Ranking antibody variants against an archaeal metal-sulfur cluster biosynthetic enzyme

The target is a metal-sulfur cluster biosynthetic enzyme from Archaea: MIKMNEEEIMKRLEEVTHPEIDASLVELGMIKNVSIEGNKVKITMAFPFPGVPIKYMLMEMVRQALQDLKMEIEFEEAIMNEEELQHFFKLEQEKWKY

The starting antibody Fv, numbered sequentially along each chain, is: VH: QVQLKESGPGLVAPSQSLSITCTVSGFSLTDYDVSWIRQPPGKGLEWLGVIETFDNTGYNSAFLSRLSISKDNSKSQVFLKMNSLQTDDTAIYYCVRISGEGLDVWGAGTTVTVSS VL: DVLMTQTPLSLPVSLGDQASISCRSSQSSPHPLASNYLEWYLQKPGQSPQLLIYKVSDRASGVPDRFSGSGSGTDFTLKINRVEAEDLGLYYCFQPGQENPTFGGGTKLEIK

In silico complex, binder last:
Amino acid sequence: MIKMNEEEIMKRLEEVTHPEIDASLVELGMIKNVSIEGNKVKITMAFPFPGVPIKYMLMEMVRQALQDLKMEIEFEEAIMNEEELQHFFKLEQEKWKY
Amino acid sequence: QVQLKESGPGLVAPSQSLSITCTVSGFSLTDYDVSWIRQPPGKGLEWLGVIETFDNTGYNSAFLSRLSISKDNSKSQVFLKMNSLQTDDTAIYYCVRISGEGLDVWGAGTTVTVSS
Amino acid sequence: DVLMTQTPLSLPVSLGDQASISCRSSQSSPHPLASNYLEWYLQKPGQSPQLLIYKVSDRASGVPDRFSGSGSGTDFTLKINRVEAEDLGLYYCFQPGQENPTFGGGTKLEIK
């Protein structure tokens, strides 16, 4: 059993890149919080607006990045505030892969 | 089989409130978001809002002051409430499941007529 | 707010014709997420809409390959290679990647 704290999980998630933006989900501000309760990892993901088209794909990518921990992954969703939106849209514009 | 079914009041007087219940089956409201869309007679589709699996909501800005969406996961129900109805709120109202492909399963719709 | 303009409003065809429907957004979105996600829906007479195309060019499950989507930026197109009677109805484009997602005004595909 690998024992990891929330900071170590966050650092691992820094390697998870957005499929359409040349940046990690962490760099984009899309991973807000990670907390551990027993065998459960709660991850709060933040989005620029409700119903982001690929959010389910992003959540699955996060699950796969942590699957070797053998822990239950539970997601929560948040909407980005104004400063977070400006940061996200700047990176989206600068680093869009297509 | 995945299904959504709207149930509403049919006829509503102007200035009153509309309440529509969407009952879903074949999927869980903890796994899929649900959107509300309406279609006035002889007109196109109008997006009203969304409720996500974790109860975050988004609303069309034109309706923000008078529209609320809520749900009860244990009853498999999504609720639309709209206040201050006017005659131009007459429409077919749909609840729609959202998946990674988009608005993938639609209810049959319920007609609401706003008339005195 | 982004307006989605569809042309033509009415498209009369003979069965077996190729059909092309245009969807144009009112402004070039500054956000690639908005401009790279576009969906097409068909509403057959007396029915609820059904999803045909998502992500500009991907066919939804069960949609025949005579339907194809293309486009980028502000200009998007739905093509139907050989129109069949079951394809008749109202077509709507929809752009989901924004705070106020909007539908196009609709295009009626009908027999000449």
């Amino acid at each position: 059993m690998i024992k990891m704290n929330e900071e170590e999980i966050m650092k691992r998630l820094e390697e998870v890149t957005h499929p359409e933006i040349d940046a990690s989900l962490v760099e984009l501000g899309m991973i807000k919080n990670v907390s551990i309760e027993g065998n459960k990892v709660k991850i709060t993901m933040a989005f620029p607006f409700p119903g982001v088209p690929i959010k389910y794909m992003l959540m699955e990518m996060v699950r796969q990045a942590l699957q070797d921990l053998k822990m239950e992954i539970e997601f929560e969703e948040a909407i980005m505030n104004e400063e977070e939106l400006q940061h996200f849209f700047k990176l989206e514009q600068e680093k869009w892969k297509y | 089989q995945v299904q959504l079914k709207e149930s509403g009041p049919g006829l509503v007087a102007p200035s009153q409130s509309l309440s529509i219940t969407c009952t879903v089956s074949g999927f869980s409201l903890t796994d899929y978001d649900v959107s509300w869309i309406r279609q006035p007679p002889g007109k196109g589709l109008e997006w009203l809002g969304v409720i996500e699996t974790f109860d975050n909501t988004g609303y069309n800005s034109a309706f923000l002051s008078r529209l609320s969406i809520s749900k009860d996961n244990s009853k498999s129900q999504v609720f639309l409430k709209m206040n201050s109805l006017q005659t131009d709120d007459t429409a077919i109202y749909y609840c729609v499941r959202i998946s990674g492909e988009g608005l993938d399963v639609w209810g049959a719709g319920t007609t609401v007529t706003v008339s005195s | 707010d982004v307006l989605m303009t569809q042309t033509p409003l009415s498209l009369p065809v003979s069965l077996g014709d190729q059909a092309s429907i245009s969807c144009r957004s009112s402004q070039s979105s500054p956000h690639p997420l908005a401009s790279n996600y576009l969906e097409w829906y068909l509403q057959k007479p007396g029915q609820s809409p059904q999803l045909l195309i998502y992500k500009v060019s991907d066919r939804a499950s069960g949609v025949p390959d005579r339907f194809s989507g293309s486009g980028s930026g502000t200009d998007f197109t739905l093509k139907i290679n050989r129109v069949e009677a079951e394809d008749l109805g109202l077509y709507y484009c929809f752009q989901p990647g924004q705070e106020n997602p909007t539908f196009g005004g609709g295009t009626k595909l009908e027999i000449k």

Every structure and binding outcome here is computed rather than measured.

Trial 1. Does predicted binding go up, go down or stay flat after light-chain Gly97→Tyr?

Result: Down. Gly97, in CDR-L3, only grazes target Phe49 and Pro53. The tyrosine variant cannot be placed reliably on the target, so there are no contacts to explain the drop. The starting design remains the parent, the best design so far, on which the next trial builds.

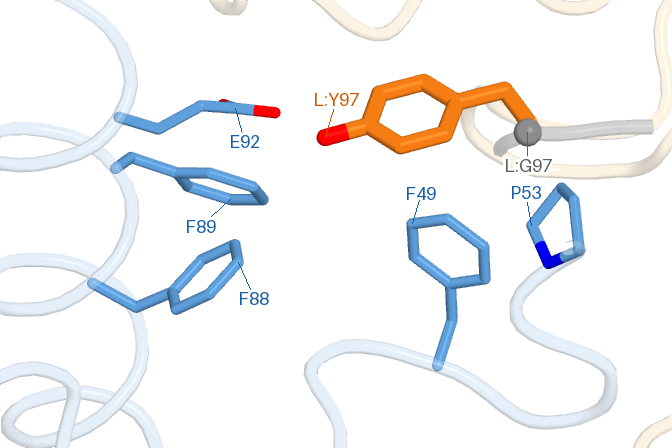
Light-chain Gly97→Tyr is overlaid on the parent's pose, with the old residue gray, the new one orange, and target Phe49, Pro53, Phe88, Phe89 and Glu92 blue. Only one of the repeated predictions is pictured each time, with dashes for its possible hydrogen bonds; only those that persist from model to model count as bonds in the text.

Trial 2. Is binding preserved when light-chain Pro32→Leu and Gly97→Phe are made together?

Result: Preserved and greatly improved, the prediction says. In CDR-L1, Leu32 keeps proline's contacts with target Glu92, Gln93 and Trp96 and adds a backbone hydrogen bond to Glu92, plausibly because leucine has the amide hydrogen that proline lacks. Phe97 reaches a hydrophobic patch of target Pro48, Phe49 and Val52.

Nearby, light-chain Leu33 trades target Phe49 for His18 and Glu20, and light-chain Tyr37 loses its packing against target Glu20 and Pro53. Heavy-chain Ile98 gains a backbone hydrogen bond to target Tyr56. Neither substitution can take the credit alone, and both enter the parent.

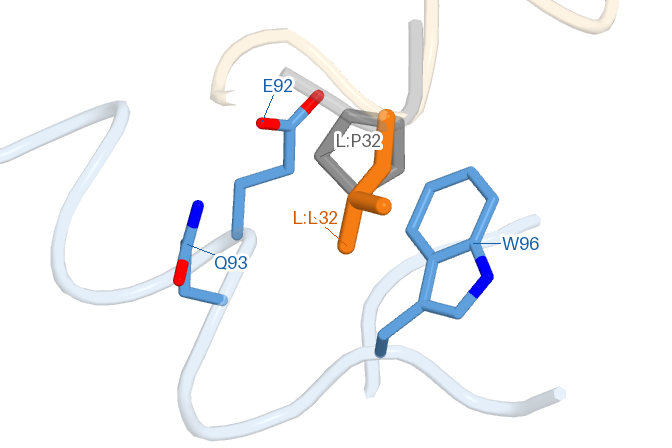
Light-chain Pro32→Leu is shown with target Glu92, Gln93 and Trp96.

Trial 3. True or false: would light-chain Gln98→Tyr impair recognition of the target?

Result: True, predicted recognition is severely impaired. Gln98 makes only glancing contact with target Phe49, and the variant has no dependable bound structure. A bulky ring may fit poorly at this point in CDR-L3, but that is conjecture. Gln98 stays.

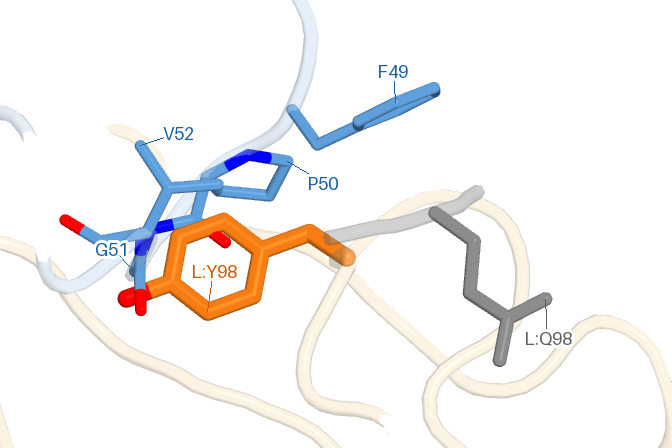
Light-chain Gln98→Tyr is overlaid on the parent's pose beside target Phe49, Pro50, Gly51 and Val52.

Trial 4. Does light-chain Asn36→Arg tend to improve or spoil binding?

Result: It is predicted to improve it. Asn36, in CDR-L1, hydrogen-bonds to target Glu20. Arginine makes a salt bridge there instead and lies against target Glu20, Trp96 and Tyr98, while light-chain Phe97 picks up target Phe89. A long, positive side chain seems well suited to an acid flanked by aromatic rings. Arg36 joins the parent.

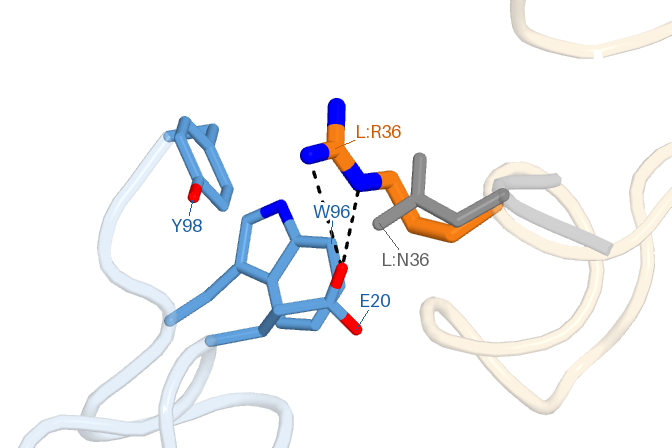
Light-chain Asn36→Arg is shown with target Glu20, Trp96 and Tyr98.

Trial 5. What does light-chain Leu32→Lys do to affinity?

Result: It leaves predicted affinity about the same. Lysine keeps the backbone hydrogen bond to target Glu92 and still rests against Glu92 and Trp96. It lets go of target Gln93, and light-chain Phe97 loses target Phe89. The backbone may matter more here than the exact side chain. The parent keeps Leu32.

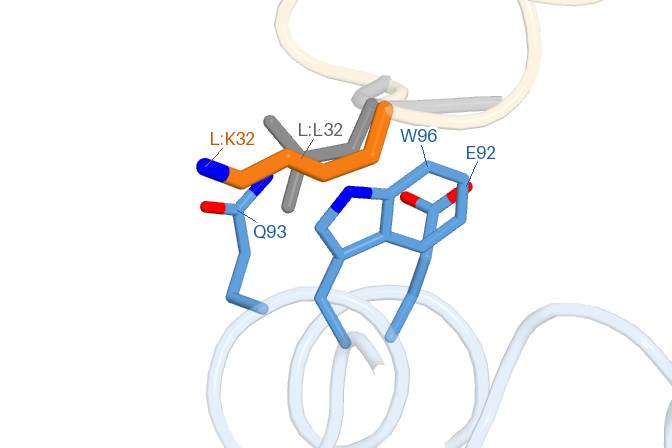
Light-chain Leu32→Lys is shown with target Glu92, Gln93 and Trp96.

Trial 6. How do heavy-chain Asp33→Glu and Phe54→Pro together look for binding?

Result: Very poor; modelled binding deteriorates sharply. Asp33, in CDR-H1, forms a salt bridge with target Lys55 and a backbone hydrogen bond to Tyr56. Phe54, in CDR-H2, leans on target Glu76. No trustworthy complex emerges for the variant. The longer acid could misplace the salt bridge, or proline could distort its loop, but the effects cannot be separated. Neither is kept.

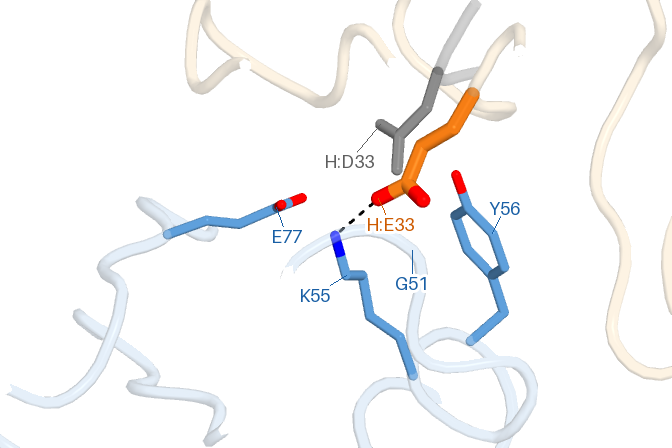
Heavy-chain Asp33→Glu is shown with target Gly51, Lys55, Tyr56 and Glu77.

Trial 7. Up, down or flat: where does binding go after light-chain Phe97→Glu?

Result: Flat, as computed. Glutamate gives up target Pro48, Phe49 and Phe89, keeps Val52, and reaches Ile54, hydrogen-bonding to its backbone. Light-chain Leu33 gains contacts with target His18, Pro48 and Val52, while the heavy chain loses hydrogen bonds to target Tyr56 and Glu77. Gains and losses appear to cancel, and Phe97 stays.

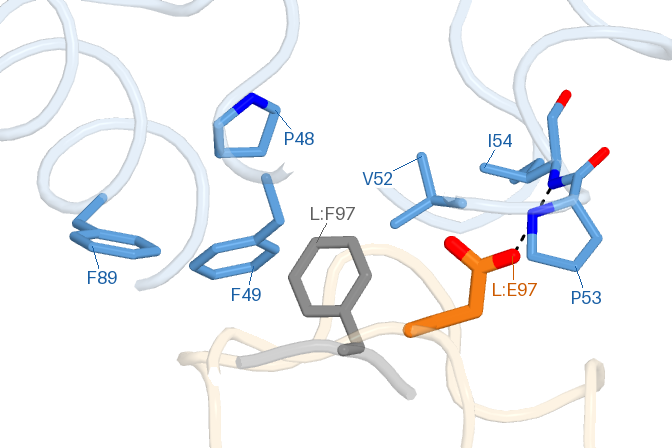
Light-chain Phe97→Glu is shown with target Pro48, Phe49, Val52, Pro53, Ile54 and Phe89.

Trial 8. Is binding preserved with light-chain His31→Val plus Arg36→Trp?

Result: No, it is predicted to be greatly reduced. In the parent's CDR-L1, His31 touches target Phe49 and Phe89, and Arg36 pairs with target Glu20. Valine has less reach and tryptophan has no charge, but without a reliable structure the blame cannot be assigned. The parent stands.

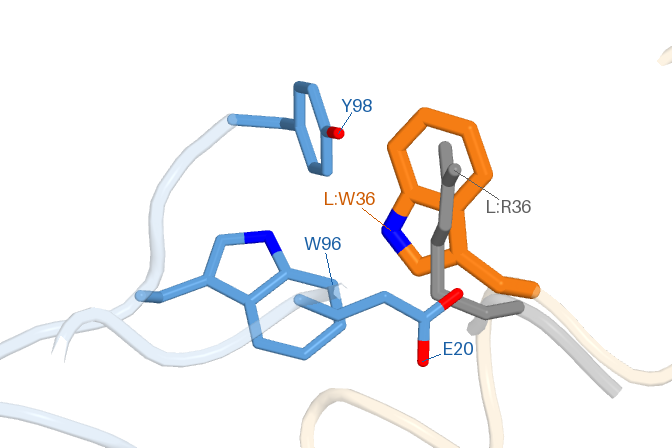
Light-chain Arg36→Trp is shown with target Glu20, Trp96 and Tyr98.

Trial 9. True or false: would heavy-chain Gly102→Leu impair recognition?

Result: True, computed recognition is much worse. Gly102, in CDR-H3, just brushes target Pro53, and the leucine variant finds no convincing placement. The loop may need glycine's small size or backbone freedom, though no contact demonstrates this. Gly102 stays.

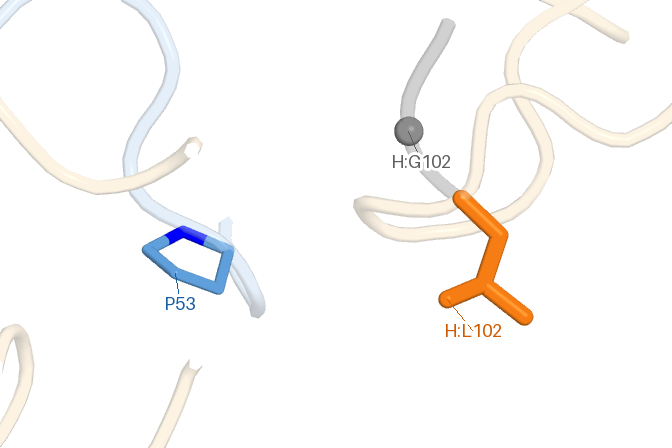
Heavy-chain Gly102→Leu is shown with target Pro53.

Trial 10. Do heavy-chain Phe54→Tyr and light-chain Arg36→Lys together improve or spoil binding?

Result: They seem to do neither in the prediction. Tyrosine meets target Glu76 as phenylalanine does. Lysine stays against target Glu20, Trp96 and Tyr98, though without the salt bridge. Both substitutions are conservative, and neither is carried forward.

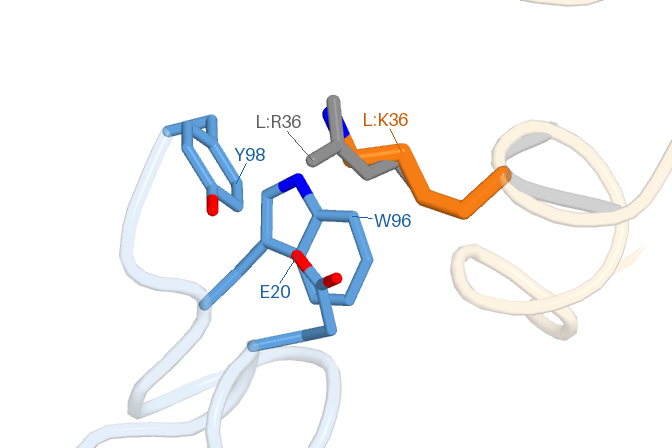
Light-chain Arg36→Lys is shown with target Glu20, Trp96 and Tyr98.

Trial 11. What does heavy-chain Glu52→Asp do to affinity?

Result: It raises predicted affinity. Glu52, in CDR-H2, touches target Pro50, hydrogen-bonds to the Gly51 backbone and forms a salt bridge with Lys55. The shorter aspartate gives all this up and rests against target Glu77, whose like charge is close in both versions. Heavy-chain Asp33 gains contact with target Gly51, while light-chain Pro30 loses a backbone hydrogen bond to target Gln93. These contacts do not explain the improvement. Asp52 enters the parent.

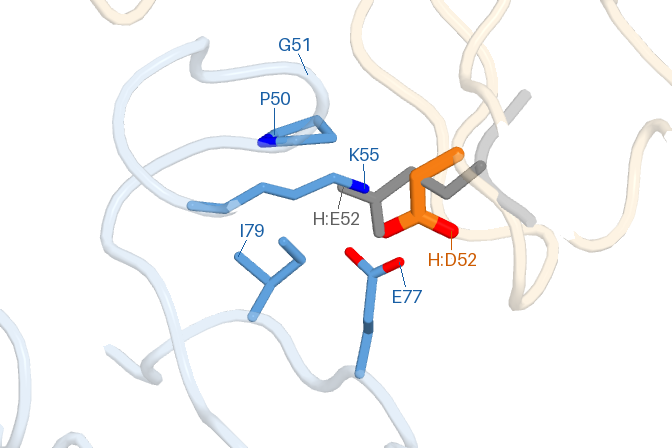
Heavy-chain Glu52→Asp is shown with target Pro50, Gly51, Lys55, Glu77 and Ile79.

Trial 12. How does light-chain Glu39→Trp look for binding?

Result: Poor; predicted binding deteriorates. Glu39, at the end of CDR-L1, scarcely reaches target Pro53. Tryptophan makes fuller contact, but light-chain Pro96 loses its hold on that same residue. The large ring may simply displace an existing partner, and a new hydrogen bond from light-chain Tyr37 to target Glu20 apparently fails to compensate. Glu39 stays.

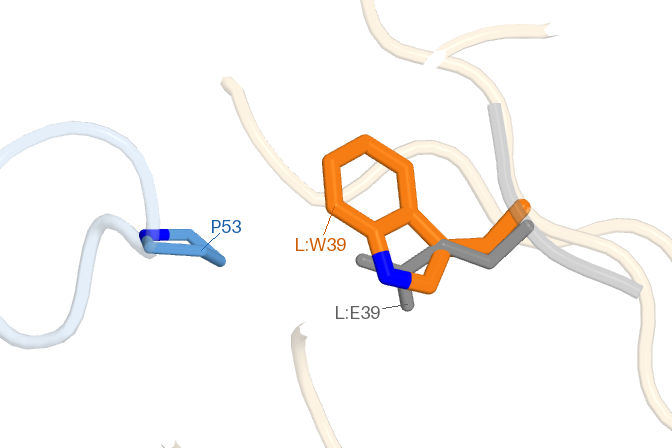
Light-chain Glu39→Trp is shown with target Pro53.

Trial 13. Is binding up, down or flat after heavy-chain Asn56→His?

Result: Flat, as modelled. Asn56, in CDR-H2, hydrogen-bonds to the backbone of target Glu77 and touches Ile79. Histidine loses the bond but lies along Ala78 and Ile79 on the same strand. Heavy-chain Asp52 and Phe54 gain target Pro50 and Phe75 respectively, and light-chain Arg36 hydrogen-bonds to target Tyr98. The trade looks even, and the parent keeps Asn56.

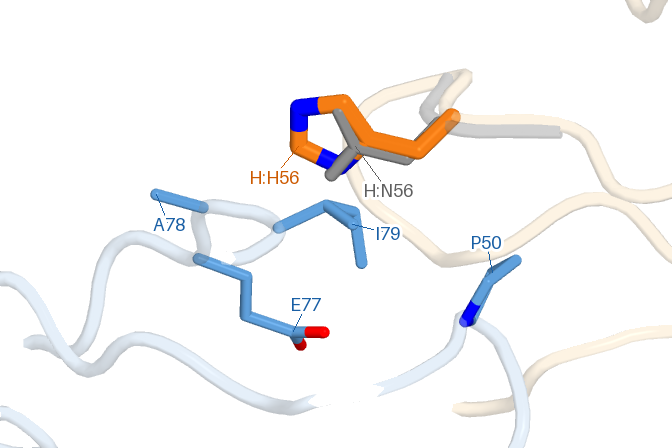
Heavy-chain Asn56→His is shown with target Pro50, Glu77, Ala78 and Ile79.

Trial 14. Is binding preserved in the heavy-chain Asn56→Lys variant?

Result: No, predicted binding falls steeply. Lysine might seem a natural partner for target Glu77, yet it only skims that residue and Pro50. It loses asparagine's hydrogen bond without gaining histidine's packing, which probably explains the difference, even though light-chain Tyr37 gains a hydrogen bond to target Glu20. Asn56 stays.

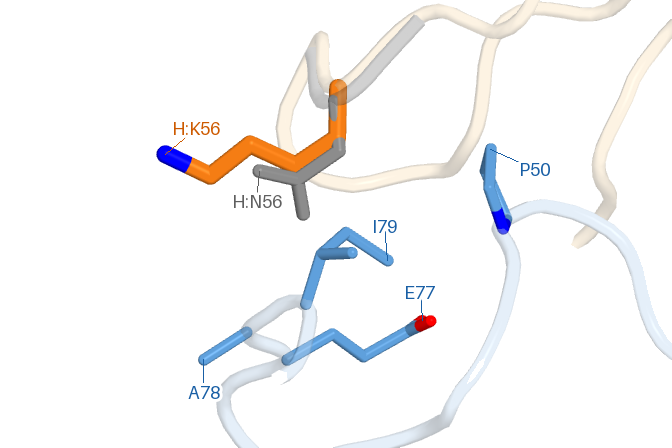
Heavy-chain Asn56→Lys is shown with target Pro50, Glu77, Ala78 and Ile79.

Trial 15. True or false: would light-chain Arg36→Lys alone impair recognition?

Result: False; predicted recognition stays steady. As in trial 10, lysine loses the salt bridge but still lies against target Glu20, Trp96 and Tyr98. Reach, perhaps helped by positive charge, seems more important than that particular bridge. The parent keeps Arg36.

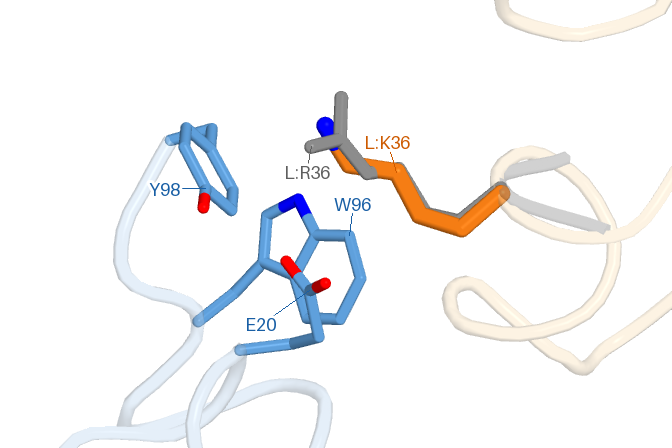
Light-chain Arg36→Lys is shown beside target Glu20, Trp96 and Tyr98.

Trial 16. Does light-chain His31→Met tend to improve or spoil binding?

Result: It is predicted to do neither. Methionine keeps target Phe49 and Phe89 and adds Pro48 and Phe88, while light-chain Phe97 swaps target Phe89 for Ile54. The flexible, nonpolar side chain appears to fit this aromatic cluster, but its wider contact brings no clear gain. His31 stays.

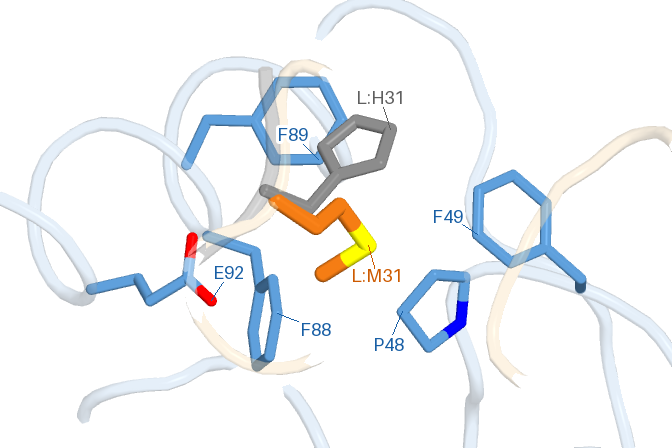
Light-chain His31→Met is shown with target Pro48, Phe49, Phe88, Phe89 and Glu92.

Trial 17. What does heavy-chain Tyr32→His do to affinity?

Result: It leaves computed affinity essentially unchanged. Either ring makes only marginal contact with target Tyr56, suggesting that this CDR-H1 side chain is peripheral. Tyr32 stays.

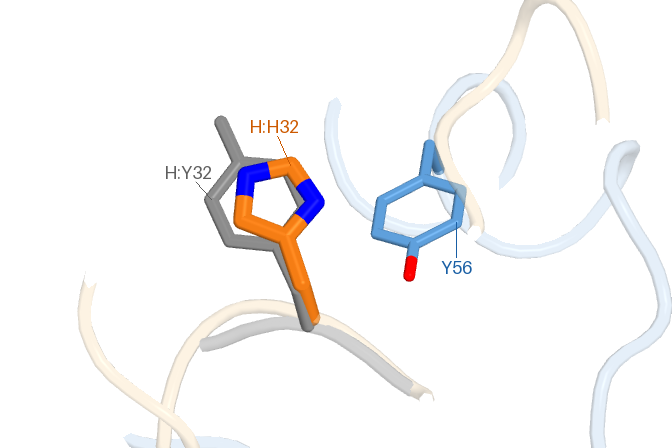
Heavy-chain Tyr32→His is shown with target Tyr56.

The best design overall comes from trial 11 and carries light-chain Pro32→Leu, Asn36→Arg and Gly97→Phe with heavy-chain Glu52→Asp. Its interface is confidently modelled, and its predicted binding ranks far above that of the starting design.

Its sequence is: VH: QVQLKESGPGLVAPSQSLSITCTVSGFSLTDYDVSWIRQPPGKGLEWLGVIDTFDNTGYNSAFLSRLSISKDNSKSQVFLKMNSLQTDDTAIYYCVRISGEGLDVWGAGTTVTVSS VL: DVLMTQTPLSLPVSLGDQASISCRSSQSSPHLLASRYLEWYLQKPGQSPQLLIYKVSDRASGVPDRFSGSGSGTDFTLKINRVEAEDLGLYYCFQPFQENPTFGGGTKLEIK

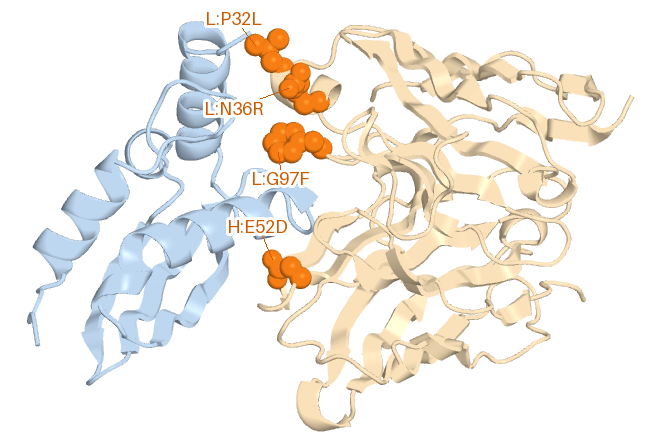
The final complex has the target in pale blue and the antibody in pale orange, with side chains that differ from the start as orange spheres.

So what does this target want from a binder? On the light chain, the predictions favor a residue at 32 whose backbone can hydrogen-bond to target Glu92, as with leucine or lysine. Beside it, light-chain Leu33 spans target His18, Glu20, Phe88, Glu92 and Trp96. Light-chain position 36 does best with a long, positive side chain against target Glu20, Trp96 and Tyr98. Histidine or methionine at light-chain 31 suits target Phe49 and Phe89, and light-chain 97 can engage the region around target Val52 through either phenylalanine's ring or glutamate's hydrogen bond.

On the heavy chain, the predictions favor keeping Asp33 paired with target Lys55 and using the shorter acid at 52. Along the target's Glu76 to Ile79 strand, the favored arrangement has heavy-chain Thr53 hydrogen-bonding to target Glu77, an aromatic ring at heavy-chain 54, and asparagine or histidine at 56.

The substitutions to avoid, by these predictions, are lysine at heavy-chain 56 and several bulky additions where the antibody only grazes the target: leucine at heavy-chain 102, tryptophan at light-chain 39, and tyrosine at light-chain 97 or 98. Heavy-chain Asp33→Glu with Phe54→Pro and light-chain His31→Val with Arg36→Trp are also strongly disfavored, though each is judged only as a pair.